# Side-chain swaps in a nanobody against 2-C-methyl-D-erythritol 2,4-cyclodiphosphate synthase

The target was bacterial 2-C-methyl-D-erythritol 2,4-cyclodiphosphate synthase.

Target sequence: MKIRVGHGYDVHRWGSDKPLILGGVEIEHHQGLVAHSDGDVVLHAVTDAVLGALALGDIGQHFPDTDERYAGADSAELLSHAVSLCQEKEFKTGNIDVTIVAQAPKMAPHIDDMRSSIAQCLKTCIDNVNVKATTTEKLGFVGREEGIACHAVVLMESF

Starting nanobody (VHH), numbered sequentially along the chain: QGQLVESGGGLVQPGGSLRLSCADAGDVFSFHTMAWYRQAPGKERELVARIRTTGTANYADFVKGRFTISRDNAKSTLYLQMNSLKPEDTAMYYCARYVSSSRTGSYSFYWGQGTRVTVSA

Folding the sequences together gives this model.
């Protein structure tokens, strides 16, 4: 059995009138994120982690901002495509650990729904998916509420 | 040529039901959030419901469980099942595909022609 690790990191700035969608979950908030897609920074980080684990580049290489087909695209479909590429190489998700770095809103009420959504996209069980959140103690761009960041670390396994 | 074609509107009595359909002739349906909007005479177009590619749906508050949005990605078709219809549901109903118009974060929409729903006592 081969094992590969991937890491994804993504940042989006606040300041849109889009719904706030994180980890496939719509969260009530007074503003959304600025993005070419639906702005789901969590699913973007997960997508980059999955692609990175198999040395397939990043989300921008697969879904360029210049391709009008993906303008406004649903990030869950982008992630599903990346998972299909991994399956073609005979790899599946082992586990994933996700850290959302945000000053607001509170993530705790939404964590289990995010875990379920991510597990569905990765075609794995919810016990393989962890989501956690932290503030930066009001430091830096996250603490100034200029944007939100996400880290994802995935283990991919050959089948 | 119109890439979104709505159907299923009509005249119905209060308490009745209608099922709206929207066929997407384009090849990008499966990548995009889809929605139903409505516009009553003299009012602004308002969101009724939207549905992500995964089937996750969000509804306007006035729906209150009466409507169900669904999608069939294999047939590139969006649906709205409307139950317990009220006179205030009278409007032109539009199918919409969410697209991005800029990196400033606003959605732009590709709209259908609309289908009329009339609920009269």
């Amino acid at each position: 059995m081969k094992i590969r690790v991937g890491h994804g990191y993504d940042v989006h700035r606040w300041g849109s009138d889009k719904p706030l969608i994180l980890g496939g979950v719509e969260i009530e908030h007074h503003q959304g994120l600025v993005a070419h897609s639906d702005g789901d920074v969590v699913l973007h980080a997960v997508t980059d982690a999955v692609l990175g684990a198999l040395a397939l580049g990043d989300i921008g290489q697969h879904f360029p901002d210049t391709d009008e087909r993906y303008a406004g695209a649903d990030s869950a479909e982008l992630l599903s495509h990346a998972v299909s590429l991994c399956q073609e190489k005979e790899f599946k998700t082992g586990n994933i650990d996700v850290t959302i770095v945000a000053q607001a809103p509170k993530m705790a009420p939404h964590i289990d729904d995010m875990r379920s959504s991510i597990a569905q996209c990765l075609k794995t069980c919810i016990d393989n998916v962890n989501v956690k959140a932290t503030t930066t103690e009001k430091l830096g761009f996250v603490g100034r509420e200029e944007g939100i960041a996400c880290h994802a670390v995935v283990l991919m396994e050959s089948f | 040529q119109g890439q979104l074609v709505e159907s299923g509107g009509g005249l119905v009595q209060p308490g009745g039901s209608l099922r709206l359909s929207c066929a997407d002739a384009g090849d990008v349906f499966s990548f995009h959030t889809m929605a139903w909007y409505r516009q009553a005479p003299g009012k602004e177009r308002e969101l009724v419901a939207r549905i992500r590619t995964t089937g996750t749906a969000n509804y306007a508050d006035f729906v209150k469980g009466r409507f169900t949005i669904s999608r069939d990605n294999a047939k590139s078709t969006l649906y709205l099942q409307m139950n317990s219809l009220k006179p205030e549901d009278t409007a032109m109903y539009y199918c919409a595909r969410y697209v991005s118009s800029s990196r400033t974060g606003s959605y732009s929409f590709y709209w259908g022609q609309g289908t009329r729903v009339t609920v009269s006592a």

All structures and binding outcomes described here were computed by a predictive model, and none was measured.

## Candidate 1: p.Ser106Arg

The first swap replaced Ser106, in the binder's CDR3 loop, with arginine. The starting design could not be placed reliably on the target, so the serine had no assignable partners. For this variant, the predicted affinity declined. Its placement was also uncertain, leaving no contacts to explain the result, and the starting design remained the running best.

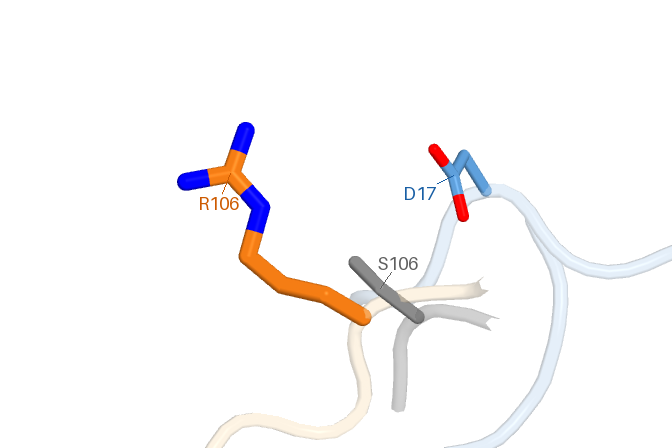
Close-up of p.Ser106Arg with target Asp17, showing the old side chain in gray, the new one in orange and the target in blue. These views use one predicted model apiece and draw its polar contacts as dashes; only those that persist from model to model count as bonds in the text.

## Candidate 2: p.Thr53Lys

Binder Thr53 in CDR2, likewise without defined partners, became a long, positively charged lysine. With p.Thr53Lys in place, modelled binding was weaker than for the running best. No dependable binding geometry emerged to suggest why, and the swap was dropped.

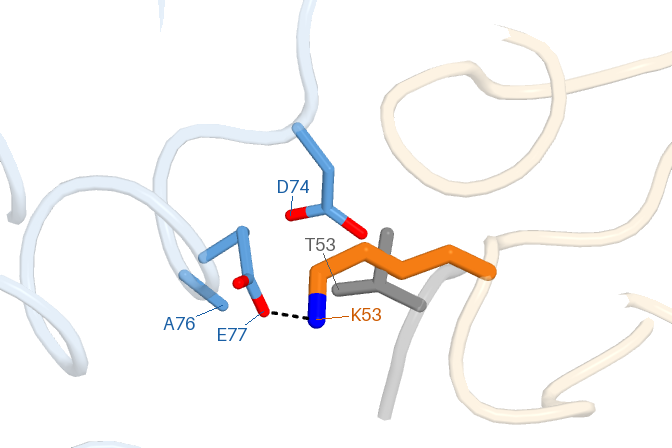
Close-up of p.Thr53Lys with target Asp74, Ala76 and Glu77.

## Candidate 3: p.Arg52Leu

Binder Arg52 in CDR2, whose contacts were also undefined, was exchanged for a nonpolar leucine. In the presence of this swap, predicted binding appeared diminished. The complex was still unresolved, so the decline could not be traced to an interaction. Arginine was retained.

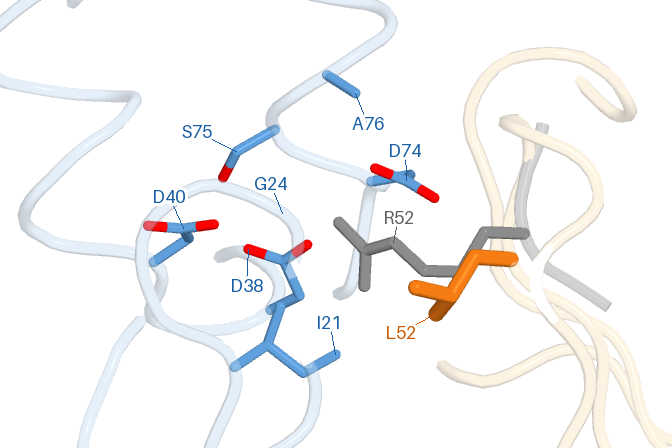
Close-up of p.Arg52Leu with target residues including Ile21, Asp38 and Asp74.

## Candidate 4: p.Asn58Lys

Lysine replaced binder Asn58, another CDR2 residue with no established partner. According to the model, p.Asn58Lys likely enhanced binding. The nanobody now took up a well-defined position, with Lys58 forming a salt bridge to target Glu26. The added reach and positive charge plausibly anchored CDR2 at this acidic loop residue. This candidate became the running best.

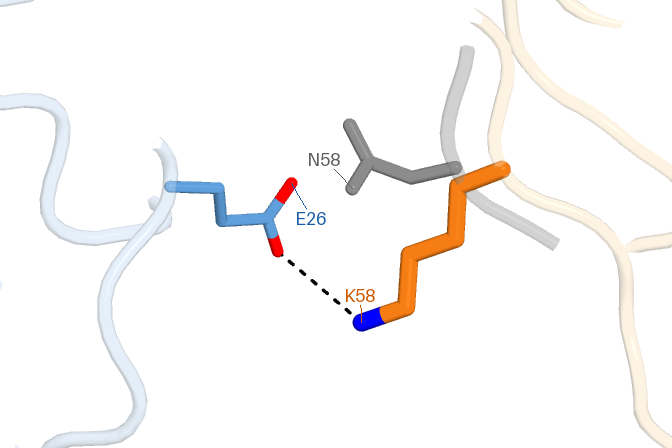
Close-up of p.Asn58Lys with target Glu26.

## Candidate 5: p.Phe31His and p.Gly105Trp

Two swaps were combined, p.Phe31His in CDR1 and p.Gly105Trp in CDR3. Binder Phe31 had rested against target Tyr70, Glu77 and Leu78 and shared a backbone hydrogen bond with Asp74, while the Gly105 backbone had bonded to target Lys18. Modelled in complex with the target, the variant was seemingly no different as a binder.

His31 kept only the contacts with target Tyr70 and Asp74. Trp105 lay against target Ser16 and Val34, its backbone now bonding to that of Asp17, and binder Arg50 reached target Pro19. Gains and losses may have cancelled, but the swaps were not tested separately. Neither was carried forward.

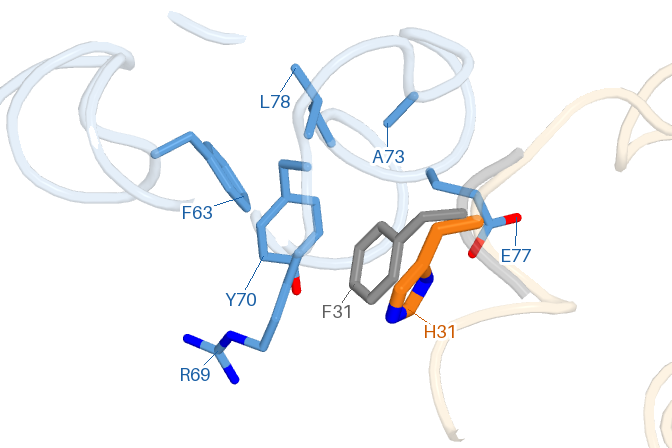
Close-up of p.Phe31His with target residues including Tyr70, Glu77 and Leu78.

## Candidate 6: p.Ser30Arg and p.Thr53Ser

Binder Ser30 in CDR1, which had only grazed target Glu77, became arginine. Binder Thr53, which had lain against target Asp74 and hydrogen-bonded to it through backbone and side chain, became serine. For the binder carrying both, predicted association was favored over the running best.

Arg30 met target Glu77, a helix residue, in a salt bridge, while Ser53 preserved the threonine's interactions. The new charge pair offered a plausible explanation, although this candidate could not apportion the gain between the swaps. Both joined Lys58 in the running best.

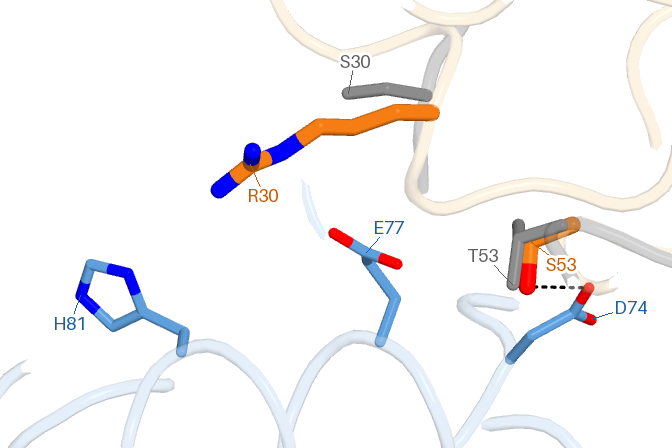
Close-up of p.Ser30Arg and p.Thr53Ser with target Asp74, Glu77 and His81.

## Candidate 7: p.Ser100Val

Valine replaced binder Ser100 in CDR3. The serine had hydrogen-bonded to target Lys18 and the backbones of Ala35 and His36, nestled against His36 and Ala71, and shared a backbone hydrogen bond with Ala71. For this variant, the computed affinity fell.

Val100 touched target His36, Ala71 and Gly72 but made no hydrogen bonds. Binder His32 also parted from target Ala73, and binder Tyr107 from target Gly72. A branched, nonpolar side chain probably suited this polar niche less well than a small hydroxyl group did. Serine was retained.

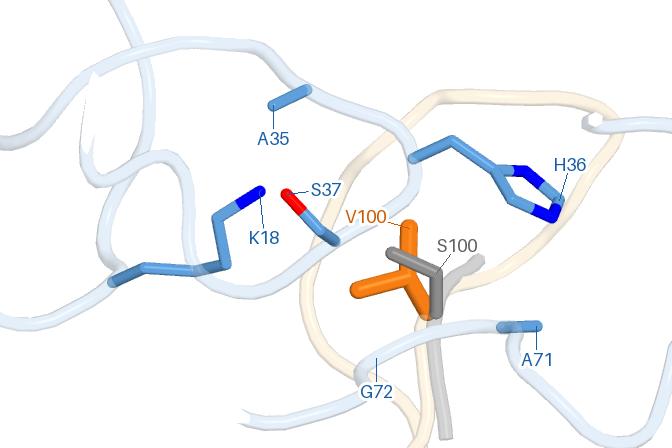
Close-up of p.Ser100Val with target residues including Lys18, Ala35, His36 and Ala71.

## Candidate 8: p.Thr54Val

Binder Thr54 in CDR2, in marginal contact with target Ala76, became the similarly shaped valine. With this swap in place, binding was predicted to be weaker than for the running best.

Val54 sat more fully against target Ala76, and binder Arg52 gained contact and a hydrogen bond with the target Gly24 backbone. However, binder Thr33 lost its hydrogen bond to target Asp74, and binder His32 and Tyr107 left target Ala73 and Gly72, respectively. These wider losses may have outweighed the gains. The swap was discarded.

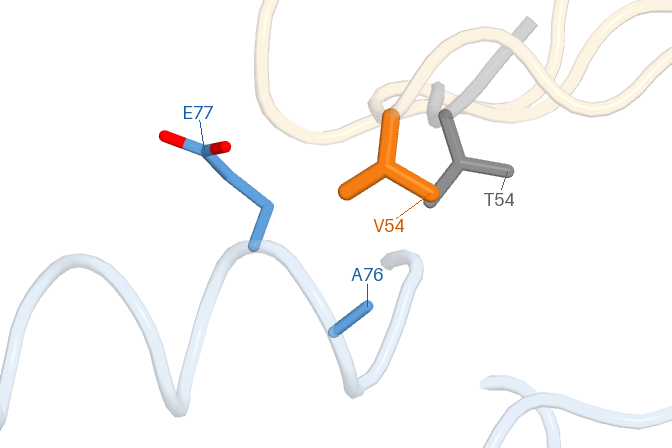
Close-up of p.Thr54Val with target Ala76 and Glu77.

## Candidate 9: p.Arg30Tyr and p.His32Leu

In CDR1, tyrosine replaced Arg30, the salt-bridge partner of target Glu77. Leucine replaced binder His32, which had hydrogen-bonded to the target Arg69 backbone and leaned on Tyr70 and Ala73. In the presence of both swaps, modelled binding appeared greatly diminished.

The nanobody could no longer be positioned with confidence. Removing both polar attachments may have unseated CDR1, though neither swap could be blamed individually. The running best was unchanged.

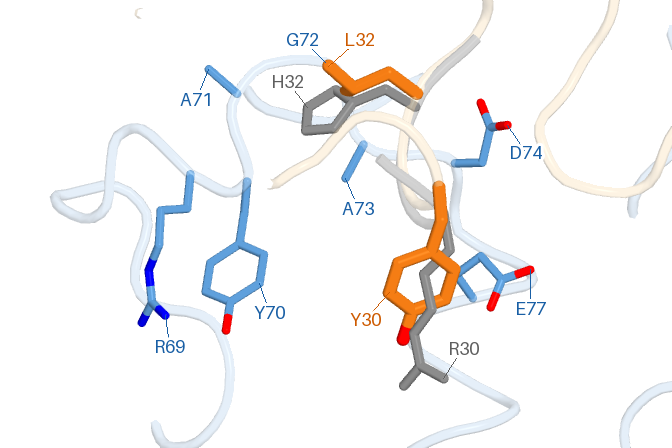
Close-up of p.Arg30Tyr and p.His32Leu with target residues including Arg69, Tyr70, Ala73 and Glu77.

## Candidate 10: p.Val99Gln and p.Ser100Val

Binder Val99 in CDR3, which had brushed target Ala71 and Gly72, became glutamine, while the extensively hydrogen-bonded Ser100 became valine. The model indicated that the pair likely diminished binding.

Gln99 remained as peripheral as its predecessor, and Val100 touched target His36 and Gly72 without hydrogen bonding. Target Gly72 gained contact with binder His32 and lost it with Tyr107. Since p.Ser100Val alone had caused a decline, the glutamine apparently offered no rescue. Neither swap was kept.

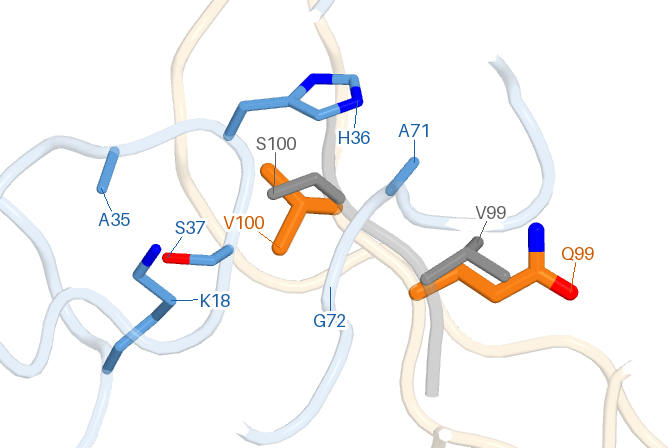
Close-up of p.Val99Gln and p.Ser100Val with target residues including His36, Ala71 and Gly72.

## Candidate 11: p.Arg30Phe

Binder Arg30, which had lain along target Glu77 and paired with its charge, was changed to phenylalanine. For the binder carrying this swap, computed association was disfavored relative to the running best.

Phe30 still touched target Glu77 but could not form a salt bridge, and binder Tyr107 lost contact with target Gly72. This isolated swap suggested that charge mattered at position 30 beyond bulk alone. Arginine stayed.

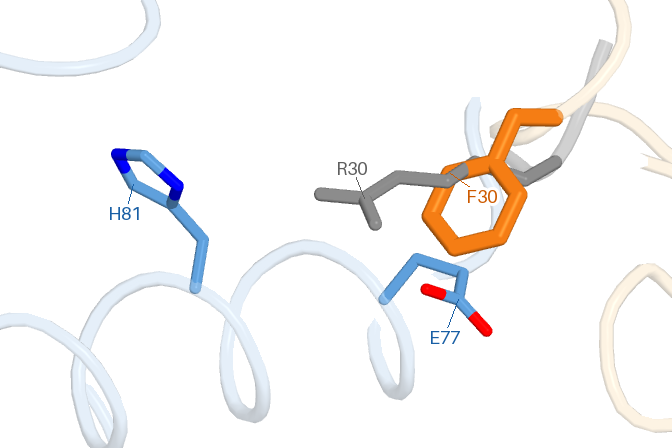
Close-up of p.Arg30Phe with target Glu77 and His81.

## Candidate 12: p.Tyr98Thr and p.Ser100Val

Threonine replaced binder Tyr98, a CDR3 residue that had only skimmed target Ala71 and Gly72. Valine replaced binder Ser100, the hydrogen-bond partner of target Lys18, Ala35, His36 and Ala71. For this variant, the predicted affinity declined sharply.

No reliable arrangement of the complex remained. The drop exceeded that for p.Ser100Val alone, suggesting an additional cost from losing the tyrosine that its sparse contacts did not explain. Both swaps were set aside.

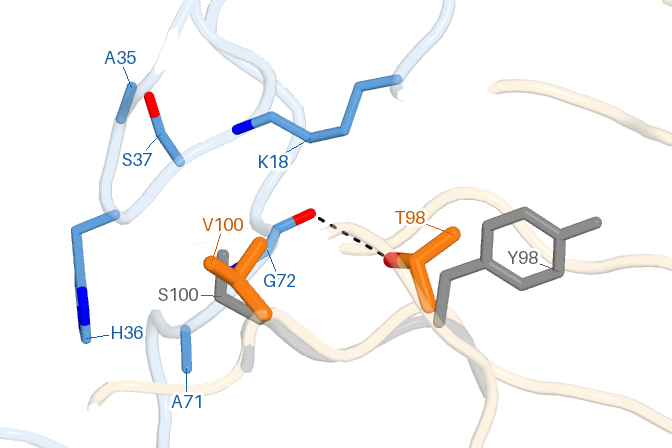
Close-up of p.Tyr98Thr and p.Ser100Val with target residues including Lys18, His36, Ala71 and Gly72.

## Candidate 13: p.Ser100Tyr

Binder Ser100, lodged among target Lys18, Ala35, His36 and Ala71, was exchanged for tyrosine. With p.Ser100Tyr in place, expected binding was far weaker than for the running best.

The model found no trustworthy placement for this candidate. Tyrosine carries its hydroxyl at the end of a large ring, which probably could not fit where serine had. Together with the valine result, this pointed to a need for both small size and polarity. The running best stood.

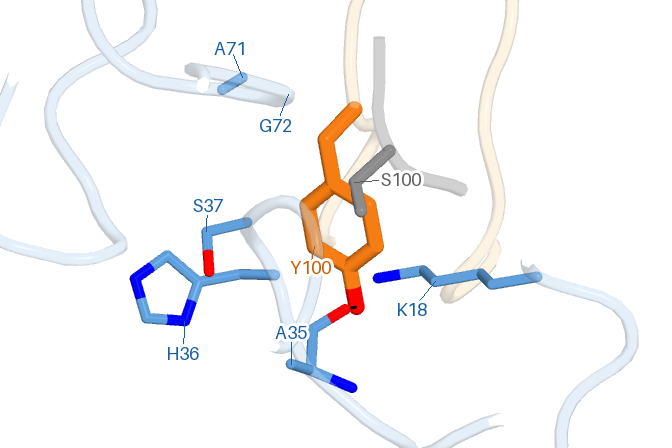
Close-up of p.Ser100Tyr with target residues including Lys18, Ala35, His36 and Ala71.

## Candidate 14: p.Ser106Arg

The p.Ser106Arg swap was made again, now in a running best where binder Ser106 hydrogen-bonded to target Asp17. In its presence, predicted binding appeared reduced.

Arg106 lay against target Asp17 with neither a hydrogen bond nor a salt bridge, despite their opposite charges. A long, flexible side chain may have been costly to accommodate here without a charge pair in return. The swap was not adopted.

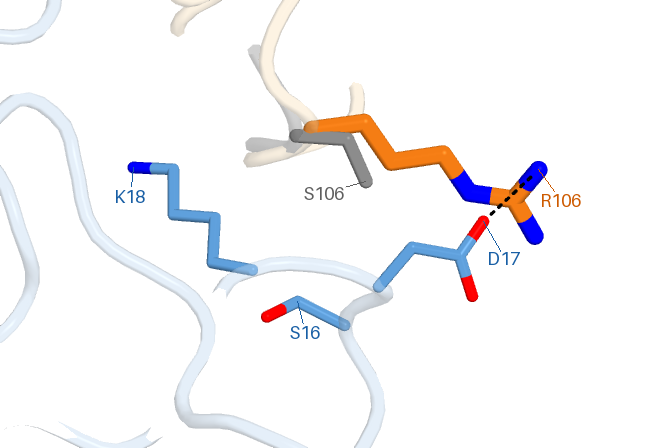
Close-up of p.Ser106Arg with target Ser16, Asp17 and Lys18.

## Candidate 15: p.Ser106Pro

Proline replaced the same Ser106, the binder's hydrogen-bond partner for target Asp17. By the model's account, p.Ser106Pro likely enhanced binding.

Pro106 rested against target Asp17 without that bond, which was evidently dispensable. Nearby, the binder Ser102 backbone gained a hydrogen bond to target Lys18, and binder Arg103 met target Ala35. Proline restricts backbone motion and may have held CDR3 in a shape that matched these target loops, as arginine would not. The swap entered the running best.

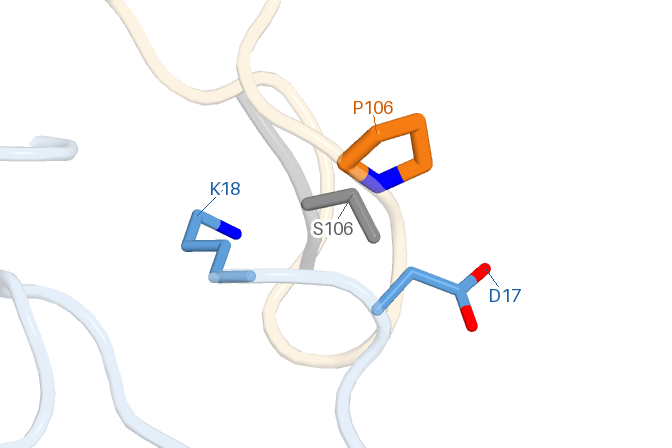
Close-up of p.Ser106Pro with target Asp17 and Lys18, the old binder superimposed on the new pose.

## Candidate 16: p.Phe31Leu

Binder Phe31, whose ring had contacted target Tyr70, Glu77 and Leu78, became leucine. Modelled in complex with the target, this variant was seemingly a stronger binder.

Leu31 kept target Tyr70 and Glu77, along with the backbone hydrogen bond to Asp74, and exchanged Leu78 for Arg69. Binder Arg52 lost its close packing against target Asp74. A smaller hydrophobic side chain may have fitted better between these helical residues, although the contacts alone did not establish why. The swap was carried forward.

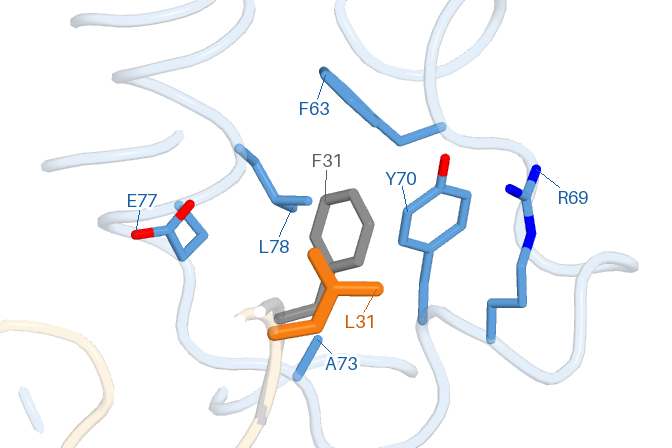
Close-up of p.Phe31Leu with target residues including Arg69, Tyr70, Glu77 and Leu78.

## Candidate 17: p.Tyr98Thr

Binder Tyr98, which had no persistent target contact in the running best, was changed to threonine on its own. For the binder carrying this swap, predicted association was strongly disfavored relative to the running best.

Thr98 hydrogen-bonded to the target Gly72 backbone, and the binder Arg103 backbone bonded to target Lys18. Yet binder Leu31 separated from target Tyr70, and binder Tyr107 from target Gly72. The aromatic ring may therefore have supported the binding loops from within the nanobody, consistent with candidate 12. Tyrosine was retained.

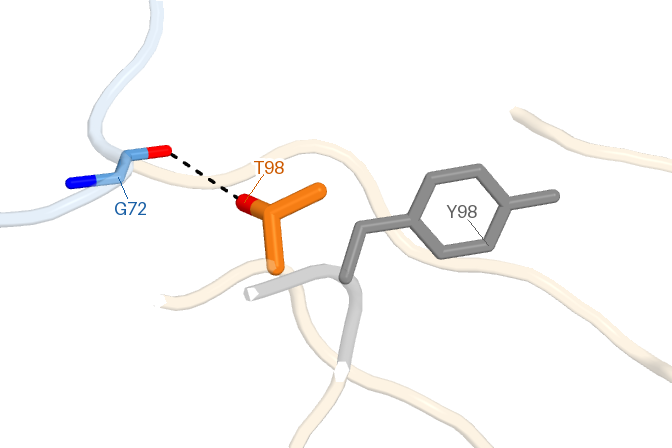
Close-up of p.Tyr98Thr with target Gly72.

## The final design

Candidate 16 was the overall best, carrying p.Ser30Arg, p.Phe31Leu, p.Thr53Ser, p.Asn58Lys and p.Ser106Pro. It was predicted to bind far better than the starting design, through a confidently modelled interface.

Final sequence: QGQLVESGGGLVQPGGSLRLSCADAGDVFRLHTMAWYRQAPGKERELVARIRSTGTAKYADFVKGRFTISRDNAKSTLYLQMNSLKPEDTAMYYCARYVSSSRTGPYSFYWGQGTRVTVSA

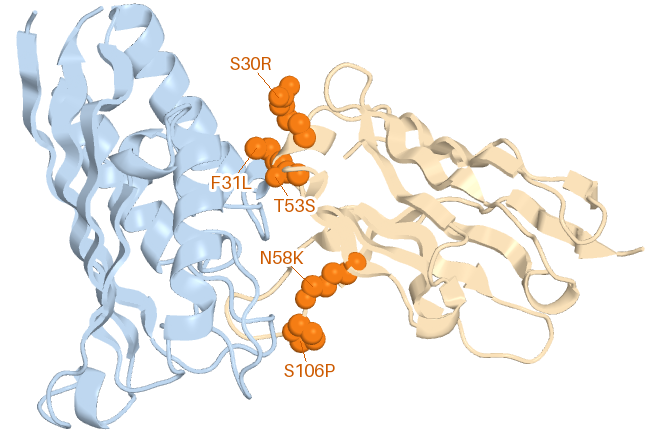
The whole final complex, with the target in pale blue, the binder in pale orange and side chains that differ from the start as orange spheres.

## What the predictions favored

The predictions favored positive binder side chains placed to pair with the target's acidic residues. Single swaps supported Lys58 opposite target Glu26 and Arg30 opposite target Glu77. Binder Arg52, where leucine had been disfavored, bridged target Asp38 and Asp74 in the final model. Binder Arg50 and Arg103 paired with target Glu26 and Asp65, respectively, but were never varied.

Around these charges, the preferred binder had a medium-sized hydrophobic leucine at position 31, with His32 bonding to the target Arg69 backbone. Small hydroxyl-bearing residues at binder positions 33 and 53 engaged target Asp74. In CDR3, the predictions favored a small, polar serine at 100, a rigid proline at 106 and tyrosine at 98, probably as internal support.

The changes to avoid were nonpolar or bulky residues at binder position 100, threonine at 98, aromatic replacements for Arg30, and valine at 54. Positive charge was not favored everywhere: lysine at 53 and arginine at 106 both lowered predicted binding, and added charge accompanied a gain only where it formed a salt bridge.